# Side-chain changes in a minibinder against Protein SCO1/2

The target is Protein SCO1/2 from Thiohalomonas denitrificans.

Target sequence: MRTALATFLVLLTGVGMLWTATDGARAFTTEGARRLDIRESPRPVPALILQDHTGSRFGLERFRGSWVVLDFIYTRCADLCITAGNTLSEIRDGLPDKRLGRDVSLLSISFDPTHDQLPQLEYYARRYRAHADHWSIARTSEPDRLPALLDTFGVTVIPDGWGGYEHNAAMYVIDPGGRLVAIFDYDDPSAVLVFLEGRP

Starting binder sequence: GPAEAAERRERLREIQESVDSIAATMEKHGVDDPQLVRDFAAVKEALAEAKRDPEVDLRALHAQRKAFKRALLREIDRTQ

Modelled complex:
């Protein structure tokens, strides 16, 4: 009895210390801690003027009152952007018709606005059947403001010396108040859909 | 021939600009992971060797830089 009680108390203490120190293991990595911090303290998204694949021009504030699922792209991307475009396609297809293009919008923003002009954006949109009533493929006409946007989202872009880029990809959620509230892995559409399900 | 050498010199210049961008990125994010610092030094040494020796394969150097950039981005994600 004493040995079993002592063993049980050691196990409880060890589990309790680990769970407290790791906050349920969610904050074990620095990126995990950053994503938790964004949920606890949402970040205001800086203003930016966009032009989408239809030629329509608008500011990010157009999306106020709606949820936005956002990724960053460049149209010459071969492998990563295929996965990200497929993920946004799955999110689109998983949203109820009453939400898609109504209180949930999809947005892909190019970080390569010099190369990604309307024809390139149009081609990207056709590939994923992105219709502007619910999914905008956009560039900015304000390239000087793009670094501040990328910094808010924690996106690092590194030129590859061949006209392409390496970047850290994710899916981002902006709330109806225009704040970044969640970051998900770029290949996990289910996590995004679950997040949105309980949020009108 | 002379055209191939000119193309190689232009490619090496573009690679140097890419390496300079990597250095700037590491400085901006305060990257101090010892393995990444050593691996970046190896990238710089490989570029210097490619400038000295025309037989050095630039495709291998491109692959090395790509692998390094992906490791760098993973570390930036982990530390931000």
């Amino acid at each position: 009895m004493r040995t079993a009680l002592a063993t049980f108390l050691v196990l409880l203490t060890g589990v309790g210390m680990l769970w407290t120190a790791t906050d349920g293991a969610r904050a074990f990595t620095t990126e995990g801690a950053r994503r938790l911090d964004i949920r606890e303290s949402p970040r205001p998204v800086p203003a930016l003027i966009l032009q989408d694949h239809t030629g329509s021009r608008f500011g990010l504030e157009r999306f106020r009152g709606s949820w936005v699922v956002l990724d960053f792209i460049y149209t010459r991307c071969a492998d990563l952007c295929i996965t990200a475009g497929n993920t946004l396609s799955e999110i689109r297809d998983g949203l109820p018709d009453k939400r898609l293009g109504r209180d949930v919008s999809l947005l892909s923003i190019s970080f390569d606005p010099t190369h990604d002009q309307l024809p390139q954006l149009e081609y990207y949109a056709r590939r994923y059947r992105a219709h502007a009533d619910h999914w905008s493929i956009a560039r900015t006409s304000e390239p000087d403001r793009l670094p501040a946007l990328l910094d808010t989202f924690g996106v690092t872009v590194i030129p590859d010396g061949w006209g392409g880029y390496e970047h850290n990809a994710a899916m981002y959620v902006i709330d109806p108040g225009g704040r970044l509230v969640a970051i998900f892995d770029y290949d996990d559409p289910s996590a995004v859909l679950v997040f949105l399900e309980g949020r009108p | 021939g002379p055209a191939e050498a000119a193309e190689r010199r232009e490619r090496l210049r573009e690679i140097q600009e890419s390496v300079d961008s990597i250095a700037a990125t590491m400085e901006k994010h305060g990257v101090d992971d010892p393995q990444l610092v050593r691996d970046f030094a190896a990238v710089k040494e490989a570029l210097a060797e490619a400038k000295r020796d025309p037989e050095v394969d630039l495709r291998a150097l491109h692959a090395q830089r790509k692998a390094f950039k992906r490791a760098l981005l993973r570390e930036i994600d982990r530390t931000q």

All structures here are computational predictions, and every outcome is judged from the modelled interface rather than measured.

Round 1. Applied to the parent, which at this point is the starting design, T25F is predicted to disfavor binding. T25, in the binder's first helix, rests against target I158. With phenylalanine there, the binder cannot be placed reliably on the target, so there are no new contacts to read. An aromatic ring can be a good partner for isoleucine, but it may need more room than this spot offers. T25 stays.

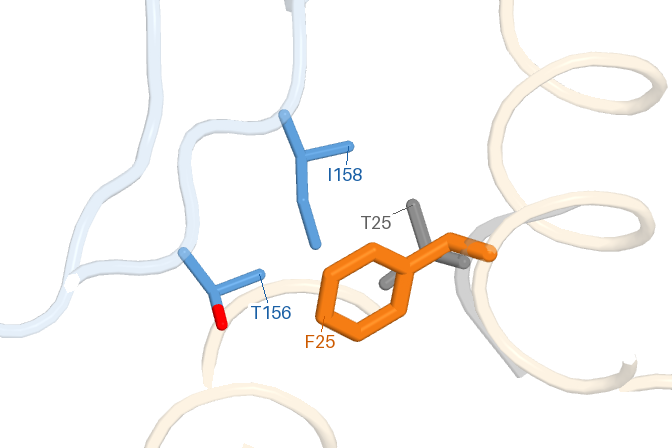
T25F near target T156 and I158, with the variant laid onto the parent's pose, the old side chain in gray, the new one in orange and target residues in blue. Each close-up shows one of several predicted models, with close polar atoms joined by dashes; the text counts only contacts that most of the models share.

Round 2. Following E14M, predicted binding to the target is greatly enhanced. In the parent, E14 of helix 1 only grazes target G161, whereas methionine packs against both G161 and W162. Glycine leaves its backbone exposed and tryptophan offers a broad ring, so a flexible, nonpolar side chain probably covers this surface better than a carboxylate, which is costly to take out of water. E14M is carried forward into the new parent.

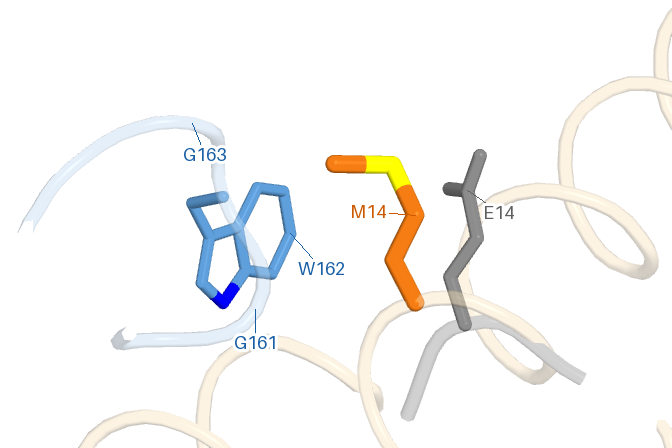
E14M beside target G161, W162 and G163.

Round 3. With H62Q on the binder, predicted affinity falls sharply relative to the parent. H62, in helix 3, lies against target W162, and the glutamine variant yields no trustworthy bound arrangement. Glutamine can make hydrogen bonds much as histidine does, but it has no ring. This suggests that the flat histidine ring matters for seating the tryptophan, although no new contacts are available to confirm it. The parent keeps H62.

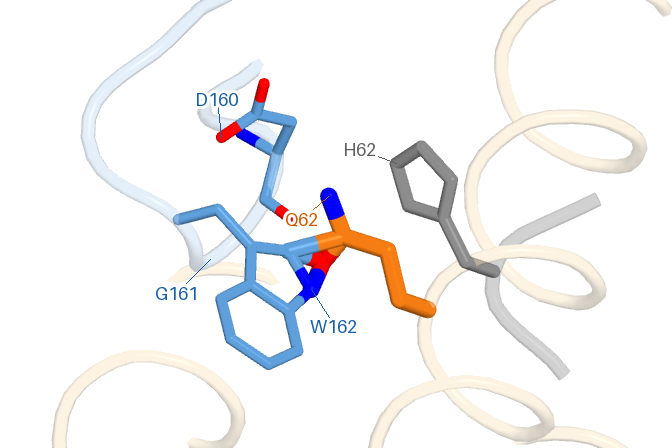
H62Q with target D160, G161 and W162.

Round 4. The model says K28V greatly weakens the interface with the target. K28 reaches from helix 1 to form a salt bridge with target D151. Valine is short and uncharged and cannot make that pairing, and the variant's position on the target becomes uncertain. The charge pair may help hold the helix in register, though valine's poor fit to helical backbones could also contribute. The change is dropped.

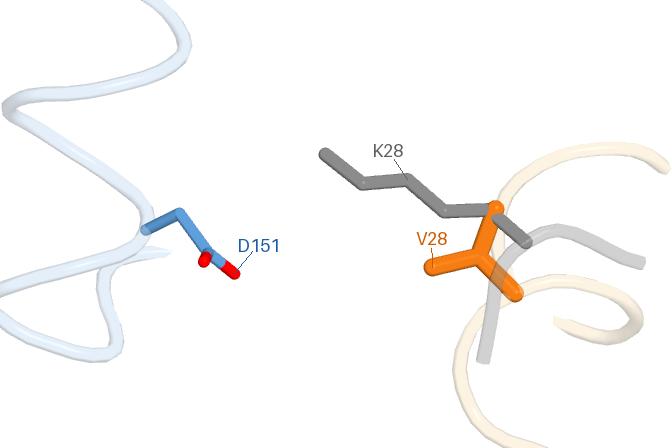
K28V and target D151.

Round 5. The I15M substitution enhances predicted affinity for the target. I15 of helix 1 makes only glancing contact with target G161, while M15 settles against G161 and W162. Elsewhere, binder R59 gains contact with target W162 and binder R70 recovers a salt bridge with target D79, as binder R65 loses its hydrogen bond to the backbone of target D160. The longer, unbranched side chain plausibly reaches a surface that isoleucine cannot, extending the nonpolar cover around the tryptophan. I15M joins E14M in the parent.

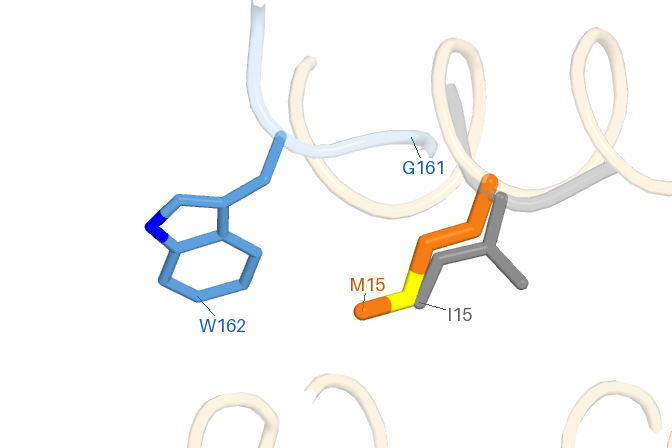
I15M next to target G161 and W162.

Round 6. Applied to the parent, K69I is predicted to favor binding. K69 of helix 3 lies along target I158, D160 and E166, and isoleucine retains the contacts with I158 and E166. Binder T25 regains its packing against target I158, and binder H62 and R65 each gain a hydrogen bond to the backbone of target D160. In exchange, binder M15 loses contact with target G161, and binder K66 loses a salt bridge it had formed with target D79. A compact aliphatic side chain likely suits I158 and lets the neighboring residues settle against the target. The parent is now E14M+I15M+K69I.

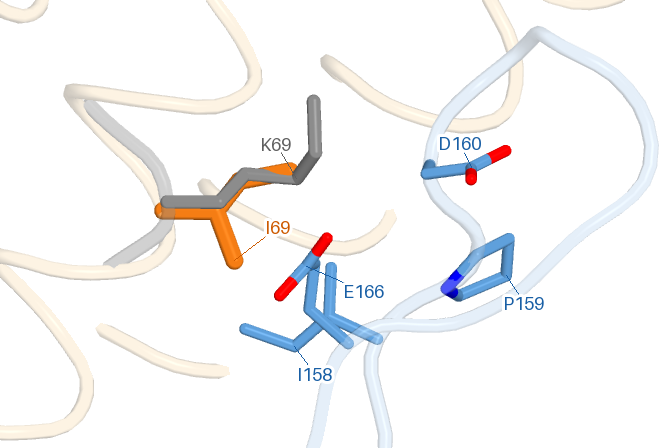
K69I among target I158, P159, D160 and E166.

Round 7. Following R65V, predicted binding to the target is essentially unaltered. R65 of helix 3 donates a hydrogen bond to the backbone of target D160, which valine scarcely reaches. Binder H62 also loses its hydrogen bond and packing with D160, while binder M15 recovers contact with target G161. Either these bonds add little, perhaps because water can replace them, or the recovered packing offsets their loss. The parent is retained.

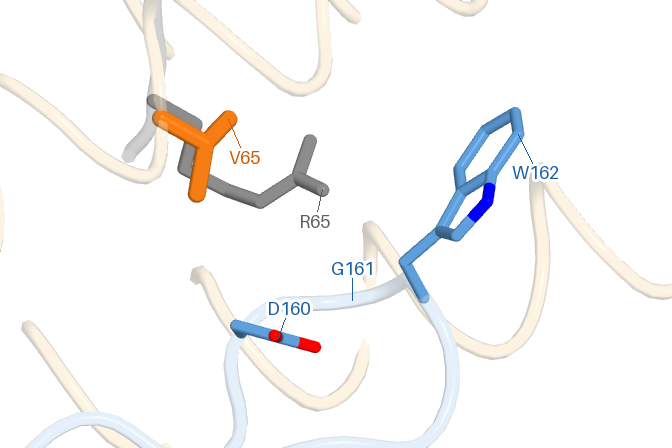
R65V near target D160, G161 and W162.

Round 8. With T25A on the binder, computed affinity roughly matches the parent's. Alanine gives up threonine's packing against target I158 and only brushes T156 and I158. Binder H29 gains a hydrogen bond to target T156, and binder Q80 loses contact with target R34. Taken with round 1, this suggests that position 25 needs to stay small more than it needs any particular threonine contact. T25A is not carried forward.

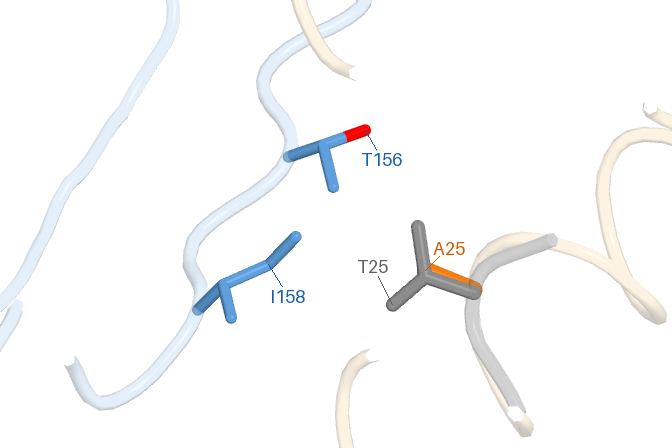
T25A beside target T156 and I158.

Round 9. The model says K66Q leaves the interface with the target about as strong as before. K66 of helix 3 packs against target E166, and glutamine forms a hydrogen bond with the same residue. One modest interaction appears to replace another, so the positive charge seems dispensable despite its acidic neighbor. The parent keeps K66.

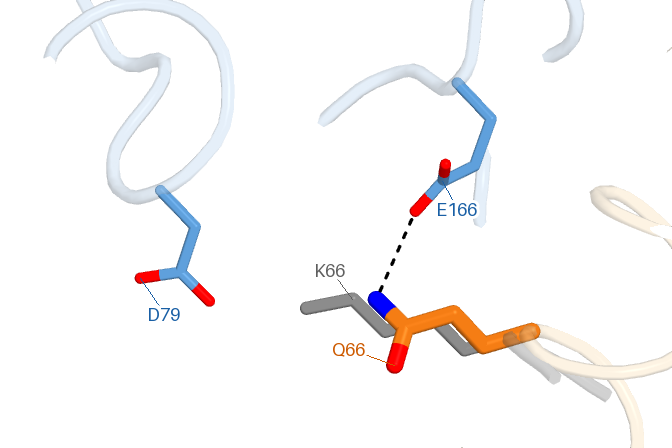
K66Q with target D79 and E166.

Round 10. The L73N substitution reduces predicted affinity for the target. L73 of helix 3 spans target T156, E166 and H167, whereas asparagine makes only a hydrogen bond to T156. Binder I76 picks up contact with target T156, and binder Q80 loses target R34. A small polar side chain probably leaves this space underfilled, and the new hydrogen bond does not seem to repay the lost packing. L73 stays.

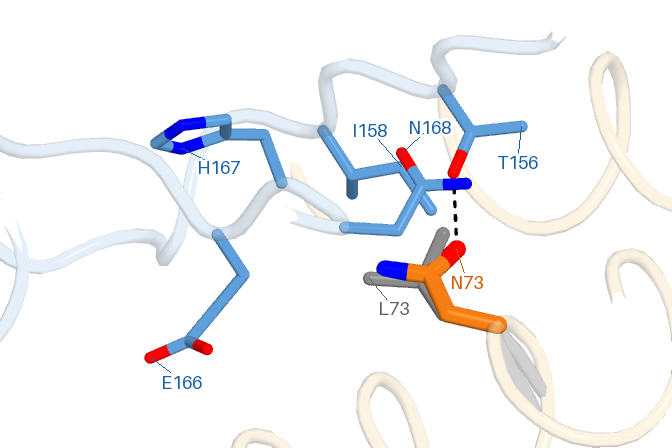
L73N among target T156, I158, E166, H167 and N168, with the parent binder laid onto the new pose.

Round 11. Applied to the parent, K66E is predicted to be about neutral for binding. Lysine's packing against target E166 gives way to a glutamate close to that residue's own negative charge. Repulsion would be expected, and the contacts do not explain why no penalty appears. Since positive, neutral and negative side chains all fare alike here, position 66 may be exposed enough for solvent to screen its charge. The change is not adopted.

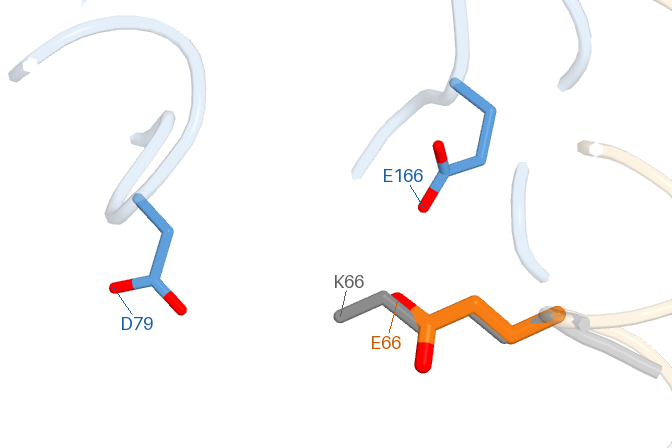
K66E near target D79 and E166.

Round 12. Following D77R, modelled binding to the target is reduced. D77, near the end of helix 3, sits close to the like charge of target E31, but it also packs against target N168 and forms a hydrogen bond with it. Arginine loses those contacts and merely skims target T30 and E31, forming no salt bridge. Binder Q80 loses both its contact with target R34 and its hydrogen bond to the backbone of target G154, though binder K66 regains its bridge to target D79. The N168 interaction and the seating of the binder's tail appear to be worth more than relief from the charge repulsion. D77 is kept.

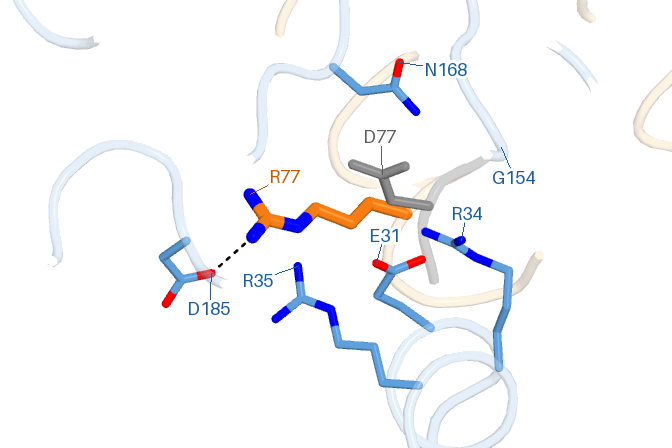
D77R with target E31, R34, R35, G154, N168 and D185.

Round 13. With L73M on the binder, predicted affinity decreases relative to the parent. Methionine retains leucine's contacts with target T156 and H167 but trades E166 for N168. Binder D77 loses its hydrogen bond and packing with N168, and binder Q80 again parts from target R34. The longer side chain may displace D77 from its partner. Both replacements for L73 also lose E166, which suggests that leucine's shape matters along with its nonpolar character. The parent stands.

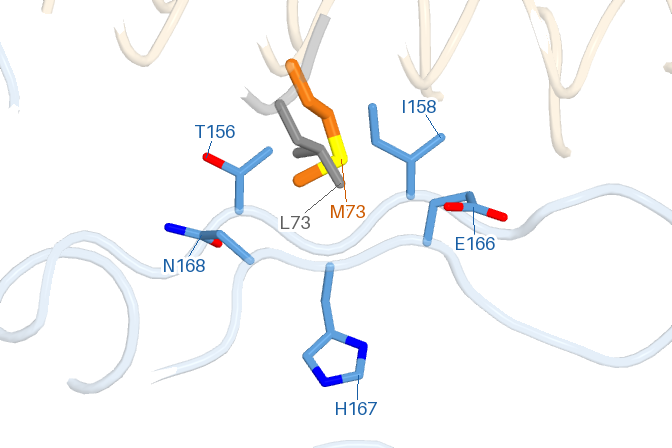
L73M among target T156, I158, E166, H167 and N168.

Round 14. The model says I69F severely weakens the interface with the target. Phenylalanine keeps isoleucine's contacts with target I158 and E166 and adds T156. Around it the interface rearranges: binder E17 meets target P159, and binder S21 and I22 meet target I158. Meanwhile binder M14, T25 and K66 lose their packing against target W162, I158 and E166, respectively. The bulky ring may act as a wedge that shifts helix 1, gaining new contacts at the cost of the tryptophan packing introduced in round 2. I69 stays.

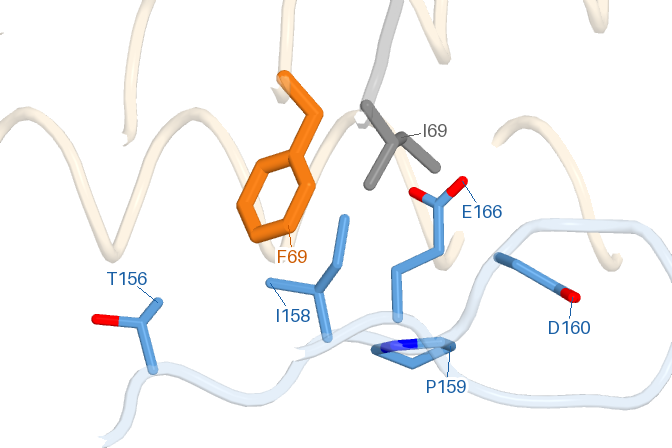
I69F beside target T156, I158, P159, D160 and E166.

Round 15. The R11I substitution is roughly neutral with respect to predicted affinity for the target. At this helix 1 position, arginine and isoleucine both lie against target W162. Binder M15 regains contact with target G161, while binder H62 and R65 lose their hydrogen bonds to the backbone of target D160, much as in round 7. Position 11 seems to supply packing surface that does not depend on a charge. The parent keeps R11.

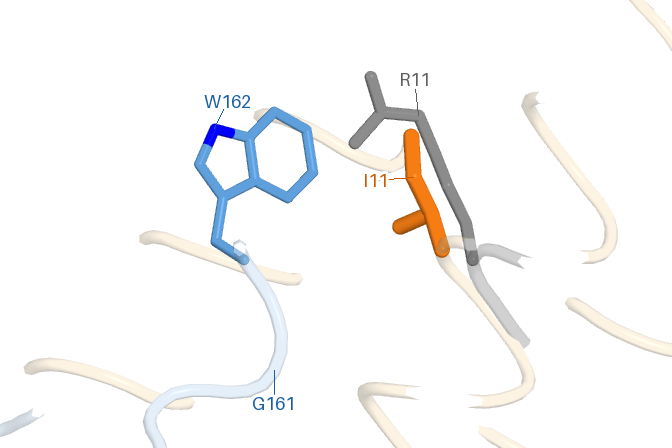
R11I next to target G161 and W162.

The best design overall is E14M+I15M+K69I, which has a confidently modelled interface and is predicted to bind far better than the starting design.

Final binder sequence: GPAEAAERRERLRMMQESVDSIAATMEKHGVDDPQLVRDFAAVKEALAEAKRDPEVDLRALHAQRKAFIRALLREIDRTQ

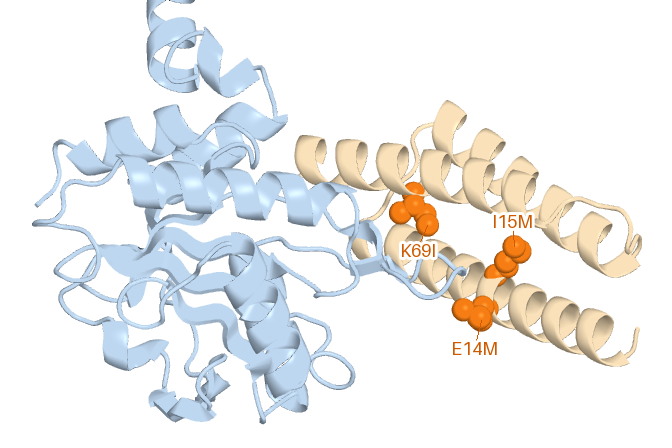
The whole final complex, with the target in pale blue, the binder in pale orange and the side chains of E14M+I15M+K69I as orange spheres.

The predictions favor a binder whose first and third helices pack closely around the target stretch from T156 to N168. At target G161 and W162, they prefer flexible, nonpolar methionines at binder positions 14 and 15, together with the histidine ring at 62. Along target T156, I158, E166 and H167, they favor aliphatic side chains of matching shape, isoleucine at binder position 69 and leucine at 73, with a small residue at 25. Two polar pairings appear worth preserving: binder K28 with target D151, and binder D77 with target N168. Binder positions 11, 65 and 66 tolerate the replacements tried. The predictions argue against phenylalanine's bulk at 25 or 69, glutamine at 62, valine at 28, asparagine or methionine at 73, and a charge reversal to arginine at 77.